Scientist: What is the target?

Colleague: An HxlR family transcriptional regulator from Bacillales, or possibly one domain of it. The site is mostly helical, with an adjoining loop.

Scientist: The target sequence is: MDNKPDHCRVATTMEMIIGKWKIAIMLNLVHYGTMRFSELQHVMPGVTQKVLTSHLRDLEQEGIVERVVYPQVPPKVEYSMTEYGKSLQTILEMMHDWGEAHIQRKTQMLFSKGTDNQKDKNN

The starting design, an 86-residue minibinder, is: MYRELLSQMLLAYNAYLPYEEDKKKFKKEIKKLKKLVKKIEDEELRKKFEYFIEVVEKAAEGDKEAQALVLDTIFSVLKKVRKLQQ

Backbone model:
Amino acid sequence: MDNKPDHCRVATTMEMIIGKWKIAIMLNLVHYGTMRFSELQHVMPGVTQKVLTSHLRDLEQEGIVERVVYPQVPPKVEYSMTEYGKSLQTILEMMHDWGEAHIQRKTQMLFSKGTDNQKDKNN
Amino acid sequence: MYRELLSQMLLAYNAYLPYEEDKKKFKKEIKKLKKLVKKIEDEELRKKFEYFIEVVEKAAEGDKEAQALVLDTIFSVLKKVRKLQQ
């Protein structure tokens, strides 16, 4: 039995969201639903076929995206977000909320330092 | 209505990503989004879309702080739309 220890779950999650195209793919699939490769390429101008193929493969291997092949001529291949993949979008939304609050807190700290000698005396 | 708005926001974001390769595509999608945004009745949603537009236009021109905020503005819009659909 060749069991490697799994990589850190945090590191795995970061690897999935690193890169502008992976997040864009997820946003488009959640919004549009099931899409063919050519449809994704059409709404994402500038992504190369190589990059899109690589990212879709990665997302499929991680269970974020489902790939379905319909055996017809020519074969129809469709992609959609899995329920597991949609849960990752929830995590991204939580990271957004934290980041927004963090930036607001950091901005308040800068304003307090800039005006500290005049207005914070009453607290 | 929200589906068309969200589609147009995503088209603008998708065109922003390769801005250096096709600036005209990005400007076209932003124009379309601005037209739709004027029709939004909910003031808070309209302001969130206006902020997305401001941020993504600055990011496209190279503003590094704006580039770091683009996704935040998208999620802020998505969150508000979800609340309005409840």

How do they meet?

Colleague: Every structure and outcome here is computed, and none is measured. The binder's first helix runs past the target's His31, Leu27, Trp21 and the loop around Pro45, while its fourth helix faces Ile23 and the stretch from Leu92 to Asp97. Edits are always to the binder, and the residues they touch are the target's. Each mutant is compared with the baseline, the best design so far.

Scientist: Take proline 18 to alanine with aspartate 72 to glycine. The proline rests against Trp21 and Gly46; the aspartate touches and hydrogen-bonds to His96.

Colleague: This mutant scores above the start and becomes the baseline. Ala18 keeps the proline's contacts, while Gly72 retains only a backbone hydrogen bond to His96. Alanine may suit the helix better, but either edit could be responsible.

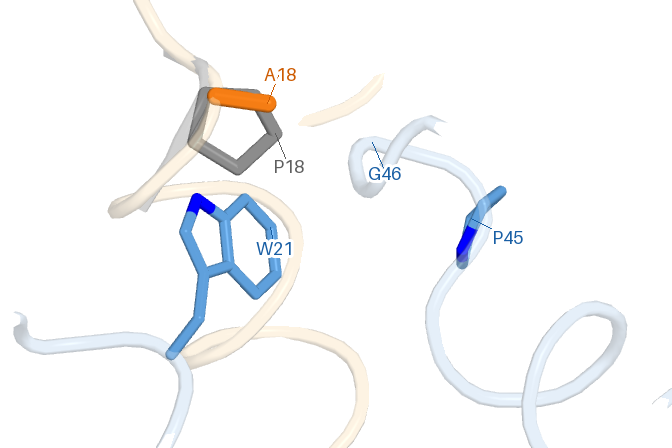
Proline 18 to alanine near Trp21, Pro45 and Gly46, with the old side chain gray, the new one orange and target residues blue. Only one of the repeated predictions is pictured each time, with dashes for its possible hydrogen bonds; the text counts only contacts that most of the models share.

Scientist: What about arginine 3 to methionine with leucine 17 to tyrosine? The arginine grazes His31; the leucine lies against Lys20 and Trp21.

Colleague: Predicted affinity is far lower, and no reliable pose emerges. Tyrosine may be too bulky there, though the edits aren't separated.

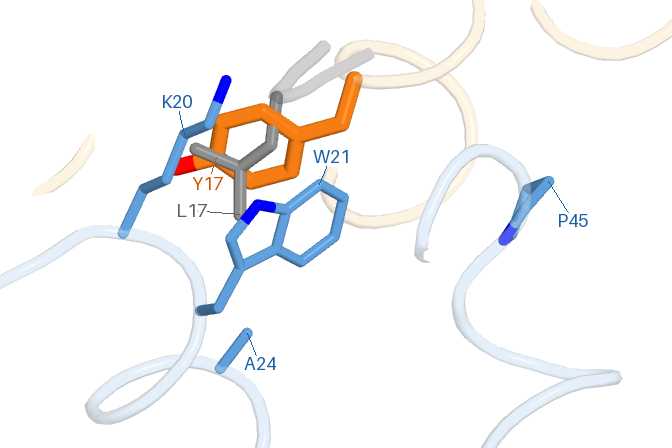
Leucine 17 to tyrosine near Lys20, Trp21, Ala24 and Pro45.

Scientist: And leucine 6 to aspartate with leucine 78 to methionine? The first leans on His31; the second brushes Leu27 and Gln89.

Colleague: The mutant underperforms in silico. Asp6 hardly reaches His31, and Met78 only skims Leu27. A short, charged side chain probably covers the histidine ring poorly.

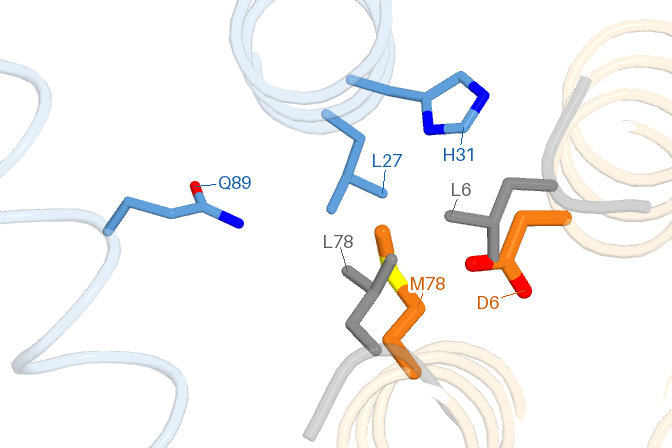
Leucine 6 to aspartate and leucine 78 to methionine near Leu27, His31 and Gln89.

Scientist: Next, alanine 18 to lysine with isoleucine 74 to leucine. The alanine sits against Trp21 and Gly46, and the isoleucine just reaches Leu27.

Colleague: That scores far below the baseline, with the binder's placement uncertain. I suspect the long lysine lacks room, but the other edit may contribute.

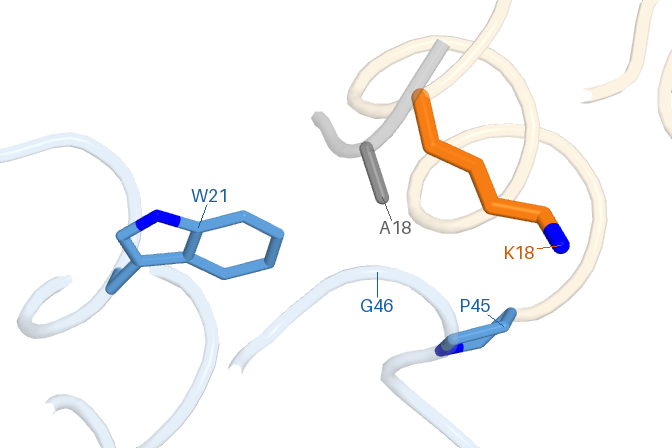
Alanine 18 to lysine near Trp21, Pro45 and Gly46.

Scientist: Suppose leucine 17 to tyrosine, beside Lys20 and Trp21, comes with leucine 71 to methionine, where the leucine contacts Ile23?

Colleague: It underperforms badly in silico and yields no dependable pose. Both Tyr17 mutants fare this way, which points toward the tyrosine without isolating it.

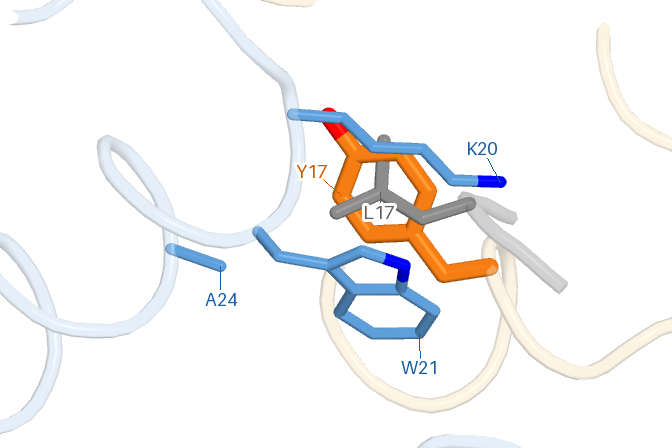
Leucine 17 to tyrosine near Lys20, Trp21 and Ala24.

Scientist: How about leucine 10 to isoleucine with leucine 69 to valine? The former spans Leu27 and His31; the latter has no stable contact.

Colleague: Predicted affinity is much lower. Ile10 keeps His31 but loses Leu27. Elsewhere in the binder, Ser7 replaces Leu6 against His31, and Ala18 replaces Lys25 against Pro45. Branching close to the backbone may spoil the fit at position 10.

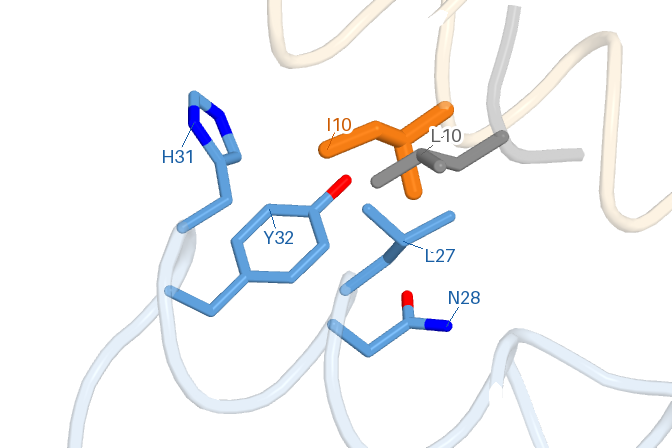
Leucine 10 to isoleucine near Leu27, Asn28, His31 and Tyr32.

Scientist: Now leucine 6 to tyrosine, at the His31 contact, with threonine 73 to proline, which has no regular partner.

Colleague: This scores below the baseline. Tyr6 still meets His31, but the binder's Tyr13 loses Leu27. Proline may disturb the fourth helix, since it lacks a backbone amide hydrogen.

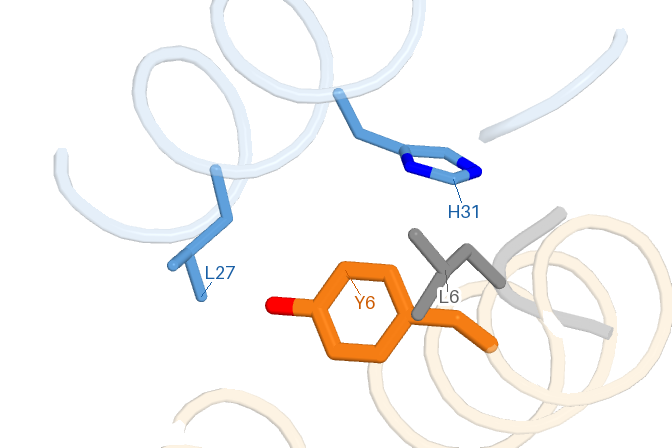
Leucine 6 to tyrosine near Leu27 and His31.

Scientist: And valine 56 to isoleucine with glycine 72 to aspartate? The valine makes no lasting contact; the glycine's backbone hydrogen-bonds to His96.

Colleague: Predicted affinity is lower. Asp72 keeps that bond and also rests against His96, while Ile56 stays off the target, so the contacts don't explain the drop.

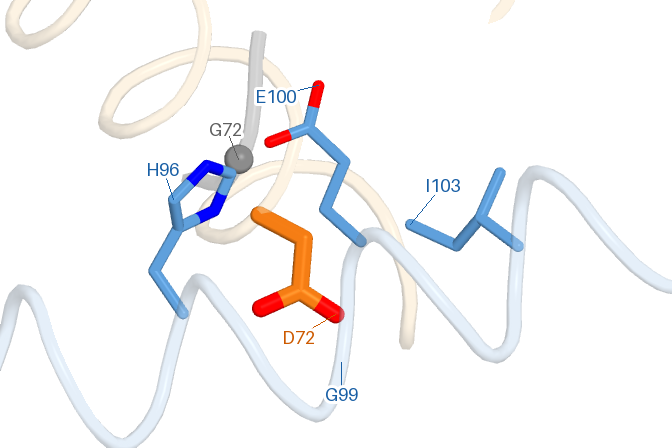
Glycine 72 to aspartate near His96, Gly99, Glu100 and Ile103.

Scientist: What of leucine 10 to threonine with isoleucine 74 to methionine? The leucine covers Leu27 and His31; the isoleucine grazes Leu27.

Colleague: The pair scores far below the baseline, without a trustworthy pose. Threonine is smaller and more polar, so it may leave Leu27 poorly covered.

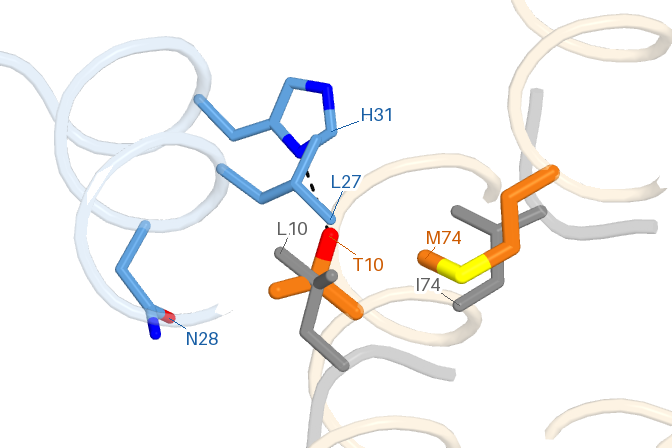
Leucine 10 to threonine and isoleucine 74 to methionine near Leu27, Asn28 and His31.

Scientist: Consider arginine 3 to isoleucine with phenylalanine 75 to tryptophan. The arginine brushes His31; the phenylalanine lies across Leu92, Glu93 and His96.

Colleague: It underperforms in silico. Ile3 still only skims His31, while Trp75 keeps the old contacts and adds Leu27 and Gln89. The larger ring may crowd the site; touching more need not mean fitting better.

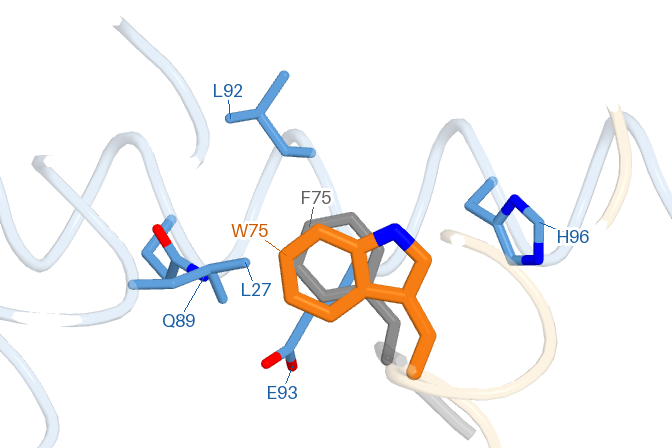
Phenylalanine 75 to tryptophan near Leu27, Gln89, Leu92, Glu93 and His96.

Scientist: What does asparagine 14 to serine do alone? The asparagine touches Met44 and hydrogen-bonds to the backbone of Val43.

Colleague: Predicted affinity is higher, making this the baseline. Ser14 gives up that bond but nestles against Trp21, Met44 and Pro45. Its smaller size probably lets the helix settle against the target's loop.

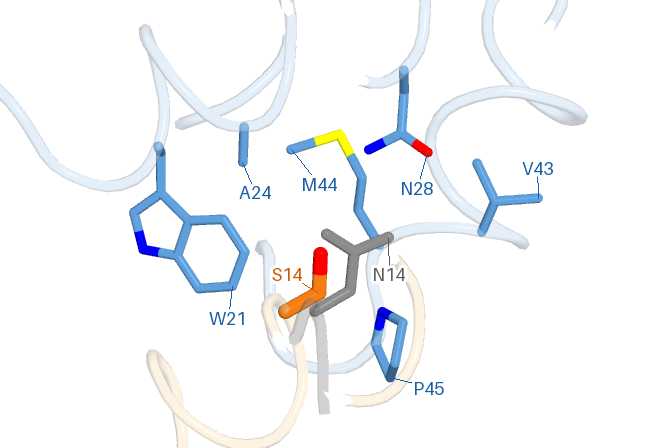
Asparagine 14 to serine near Trp21, Ala24, Asn28, Val43, Met44 and Pro45.

Scientist: Then leucine 10 to asparagine with tyrosine 13 to isoleucine? The leucine now meets Leu27, Asn28 and His31, and the tyrosine Ala24 and Leu27.

Colleague: That scores far below the baseline, and no convincing pose appears. Both edits likely strip nonpolar cover from Leu27.

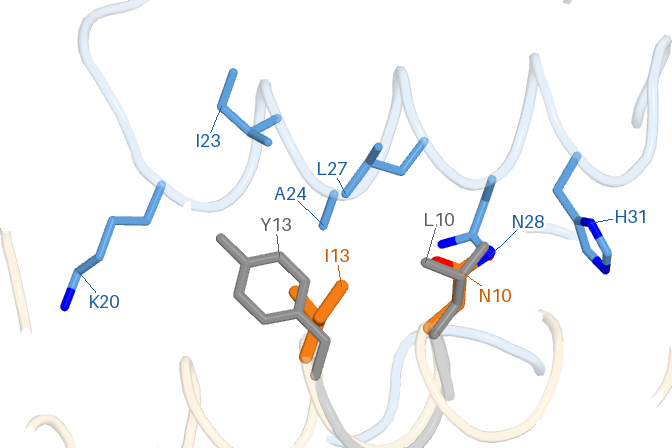
Leucine 10 to asparagine and tyrosine 13 to isoleucine near Lys20, Ile23, Ala24, Leu27, Asn28 and His31.

Scientist: And methionine 1 to glycine with leucine 11 to lysine? The methionine has no steady partner; the leucine touches Val43 and Pro45.

Colleague: This outperforms the baseline in silico and replaces it. Lys11 keeps both contacts. The binder's Ala15 gains a backbone-to-backbone hydrogen bond with Pro45, and its Glu29 now touches that proline. Lysine's hydrocarbon stem may do leucine's job while its charge faces water, though neither edit is isolated.

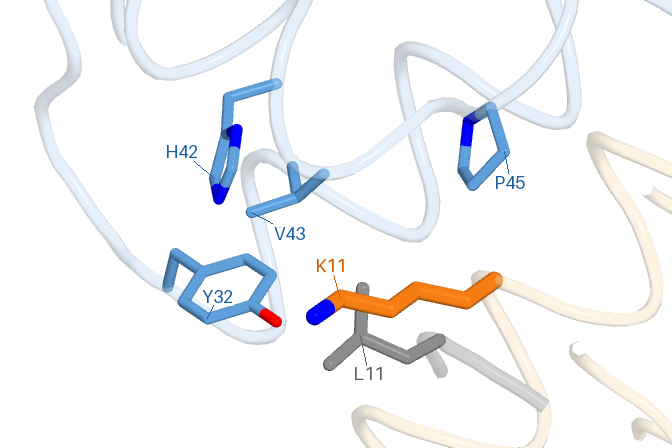
Leucine 11 to lysine near Tyr32, His42, Val43 and Pro45.

Scientist: How about arginine 3 to lysine with glutamate 41 to lysine? Position 3 has a backbone hydrogen bond with His31; the glutamate is off the interface.

Colleague: Predicted affinity is about unchanged, so the baseline stays. Lys3 merely brushes His31 and Lys41 finds no partner, suggesting that bond matters little.

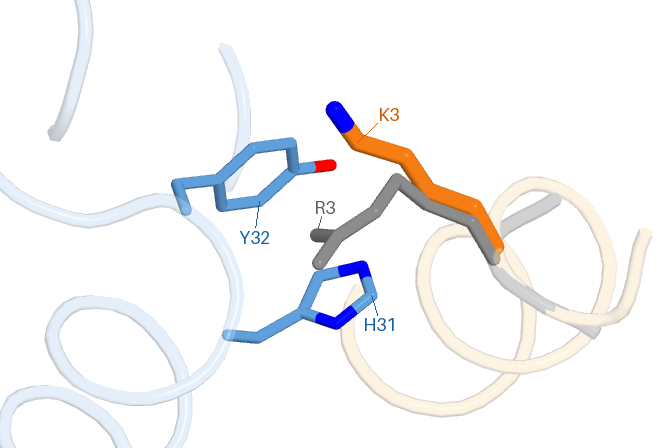
Arginine 3 to lysine near His31 and Tyr32.

Scientist: What happens with just alanine 18 to glutamine, where the alanine meets Trp21 and Gly46?

Colleague: The mutant scores far below the baseline. The pose shifts, Gln18 touches Pro45 and Gly46 but not Trp21, and the binder's Ala15 and Glu29 both lose Pro45. As with lysine, a long side chain seems not to fit.

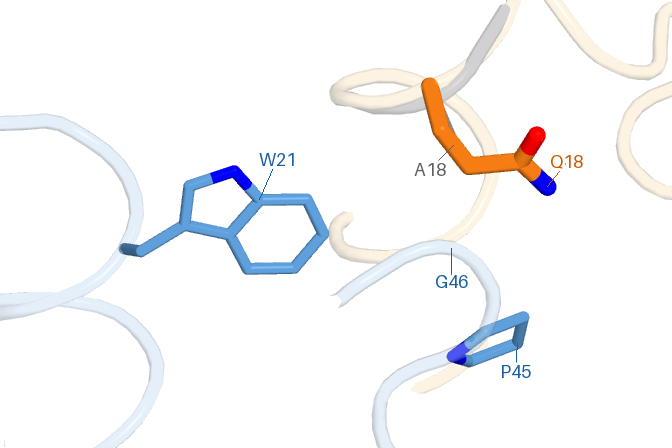
Alanine 18 to glutamine near Trp21, Pro45 and Gly46, with the old binder laid onto the new pose.

Scientist: And leucine 6 to valine with lysine 64 to leucine? The leucine rests on His31; the lysine has no consistent contact.

Colleague: It scores about level, and neither edit is kept. Val6 still meets His31 and Leu64 stays off the target, so a smaller nonpolar residue apparently suffices at position 6.

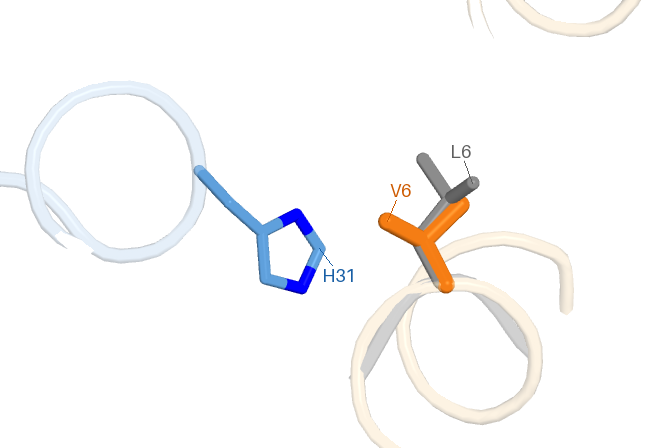
Leucine 6 to valine near His31.

Scientist: What about glycine 72 to aspartate by itself, at the backbone hydrogen bond to His96?

Colleague: Predicted affinity is much the same, so glycine stays. Asp72 adds a side-chain hydrogen bond to His96, perhaps offset by the cost of shedding water. This hints that Ala18 drove the first gain and Ile56 the later drop, although the baselines differ.

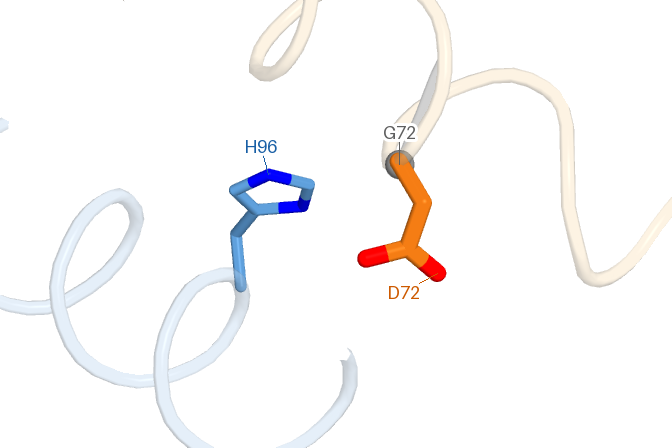
Glycine 72 to aspartate near His96.

Scientist: Take serine 7 to arginine with leucine 10 to arginine. The serine hydrogen-bonds to His31 and Tyr32; the leucine contacts Leu27, Asn28 and His31.

Colleague: This underperforms heavily in silico, leaving the pose unresolved. Long, charged side chains probably cannot fit where the serine and leucine sit.

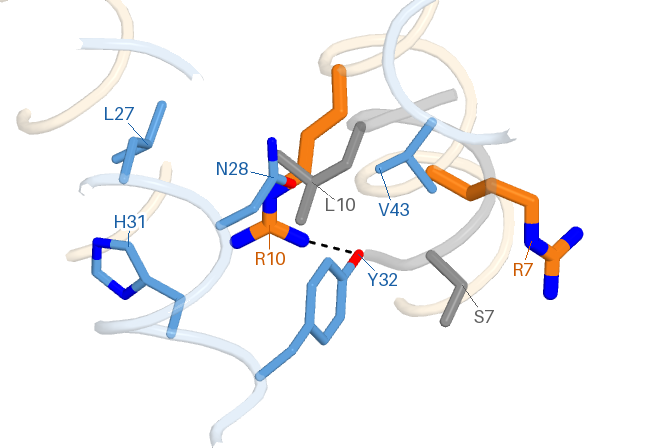
Serine 7 to arginine and leucine 10 to arginine near Leu27, Asn28, His31, Tyr32 and Val43.

Scientist: Which design is best overall?

Colleague: The one carrying Gly1, Lys11, Ser14, Ala18 and Gly72. It scores far above the start, with a confidently predicted interface.

Its sequence is: GYRELLSQMLKAYSAYLAYEEDKKKFKKEIKKLKKLVKKIEDEELRKKFEYFIEVVEKAAEGDKEAQALVLGTIFSVLKKVRKLQQ

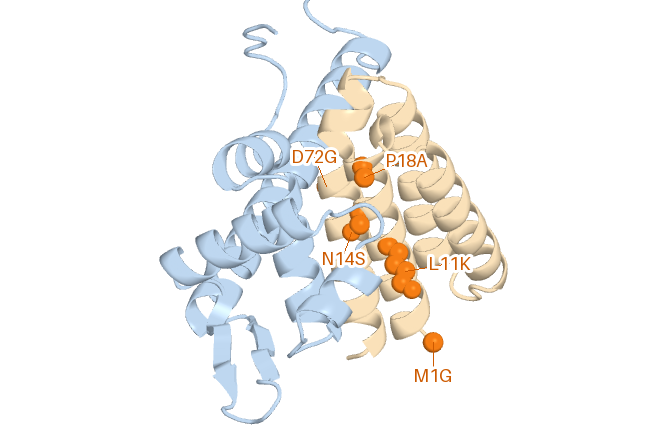
The whole final complex, with the target pale blue, the binder pale orange and side chains that differ from the start as orange spheres.

Scientist: So what does this target want from a binder?

Colleague: The predictions favor small residues at binder positions 14 and 18, facing the target's Trp21 and neighboring loop; single edits support this best. They also favor the binder's Leu10 and Tyr13 over the target's Leu27, Leu17 against Trp21, and Phe75 across Leu92, Glu93 and His96, though that evidence comes from paired edits.

Binder position 6 takes leucine or valine, 11 suits lysine, and 72 accepts glycine or aspartate. The binder's Ser7 hydrogen-bonds to His31 and Tyr32, while its Lys79 and Arg82, never varied, form salt bridges with Asp97 and Glu93. The predictions argue against long side chains at 18 and, less directly, against replacing Leu10, enlarging 17 or 75, or putting proline in the fourth helix.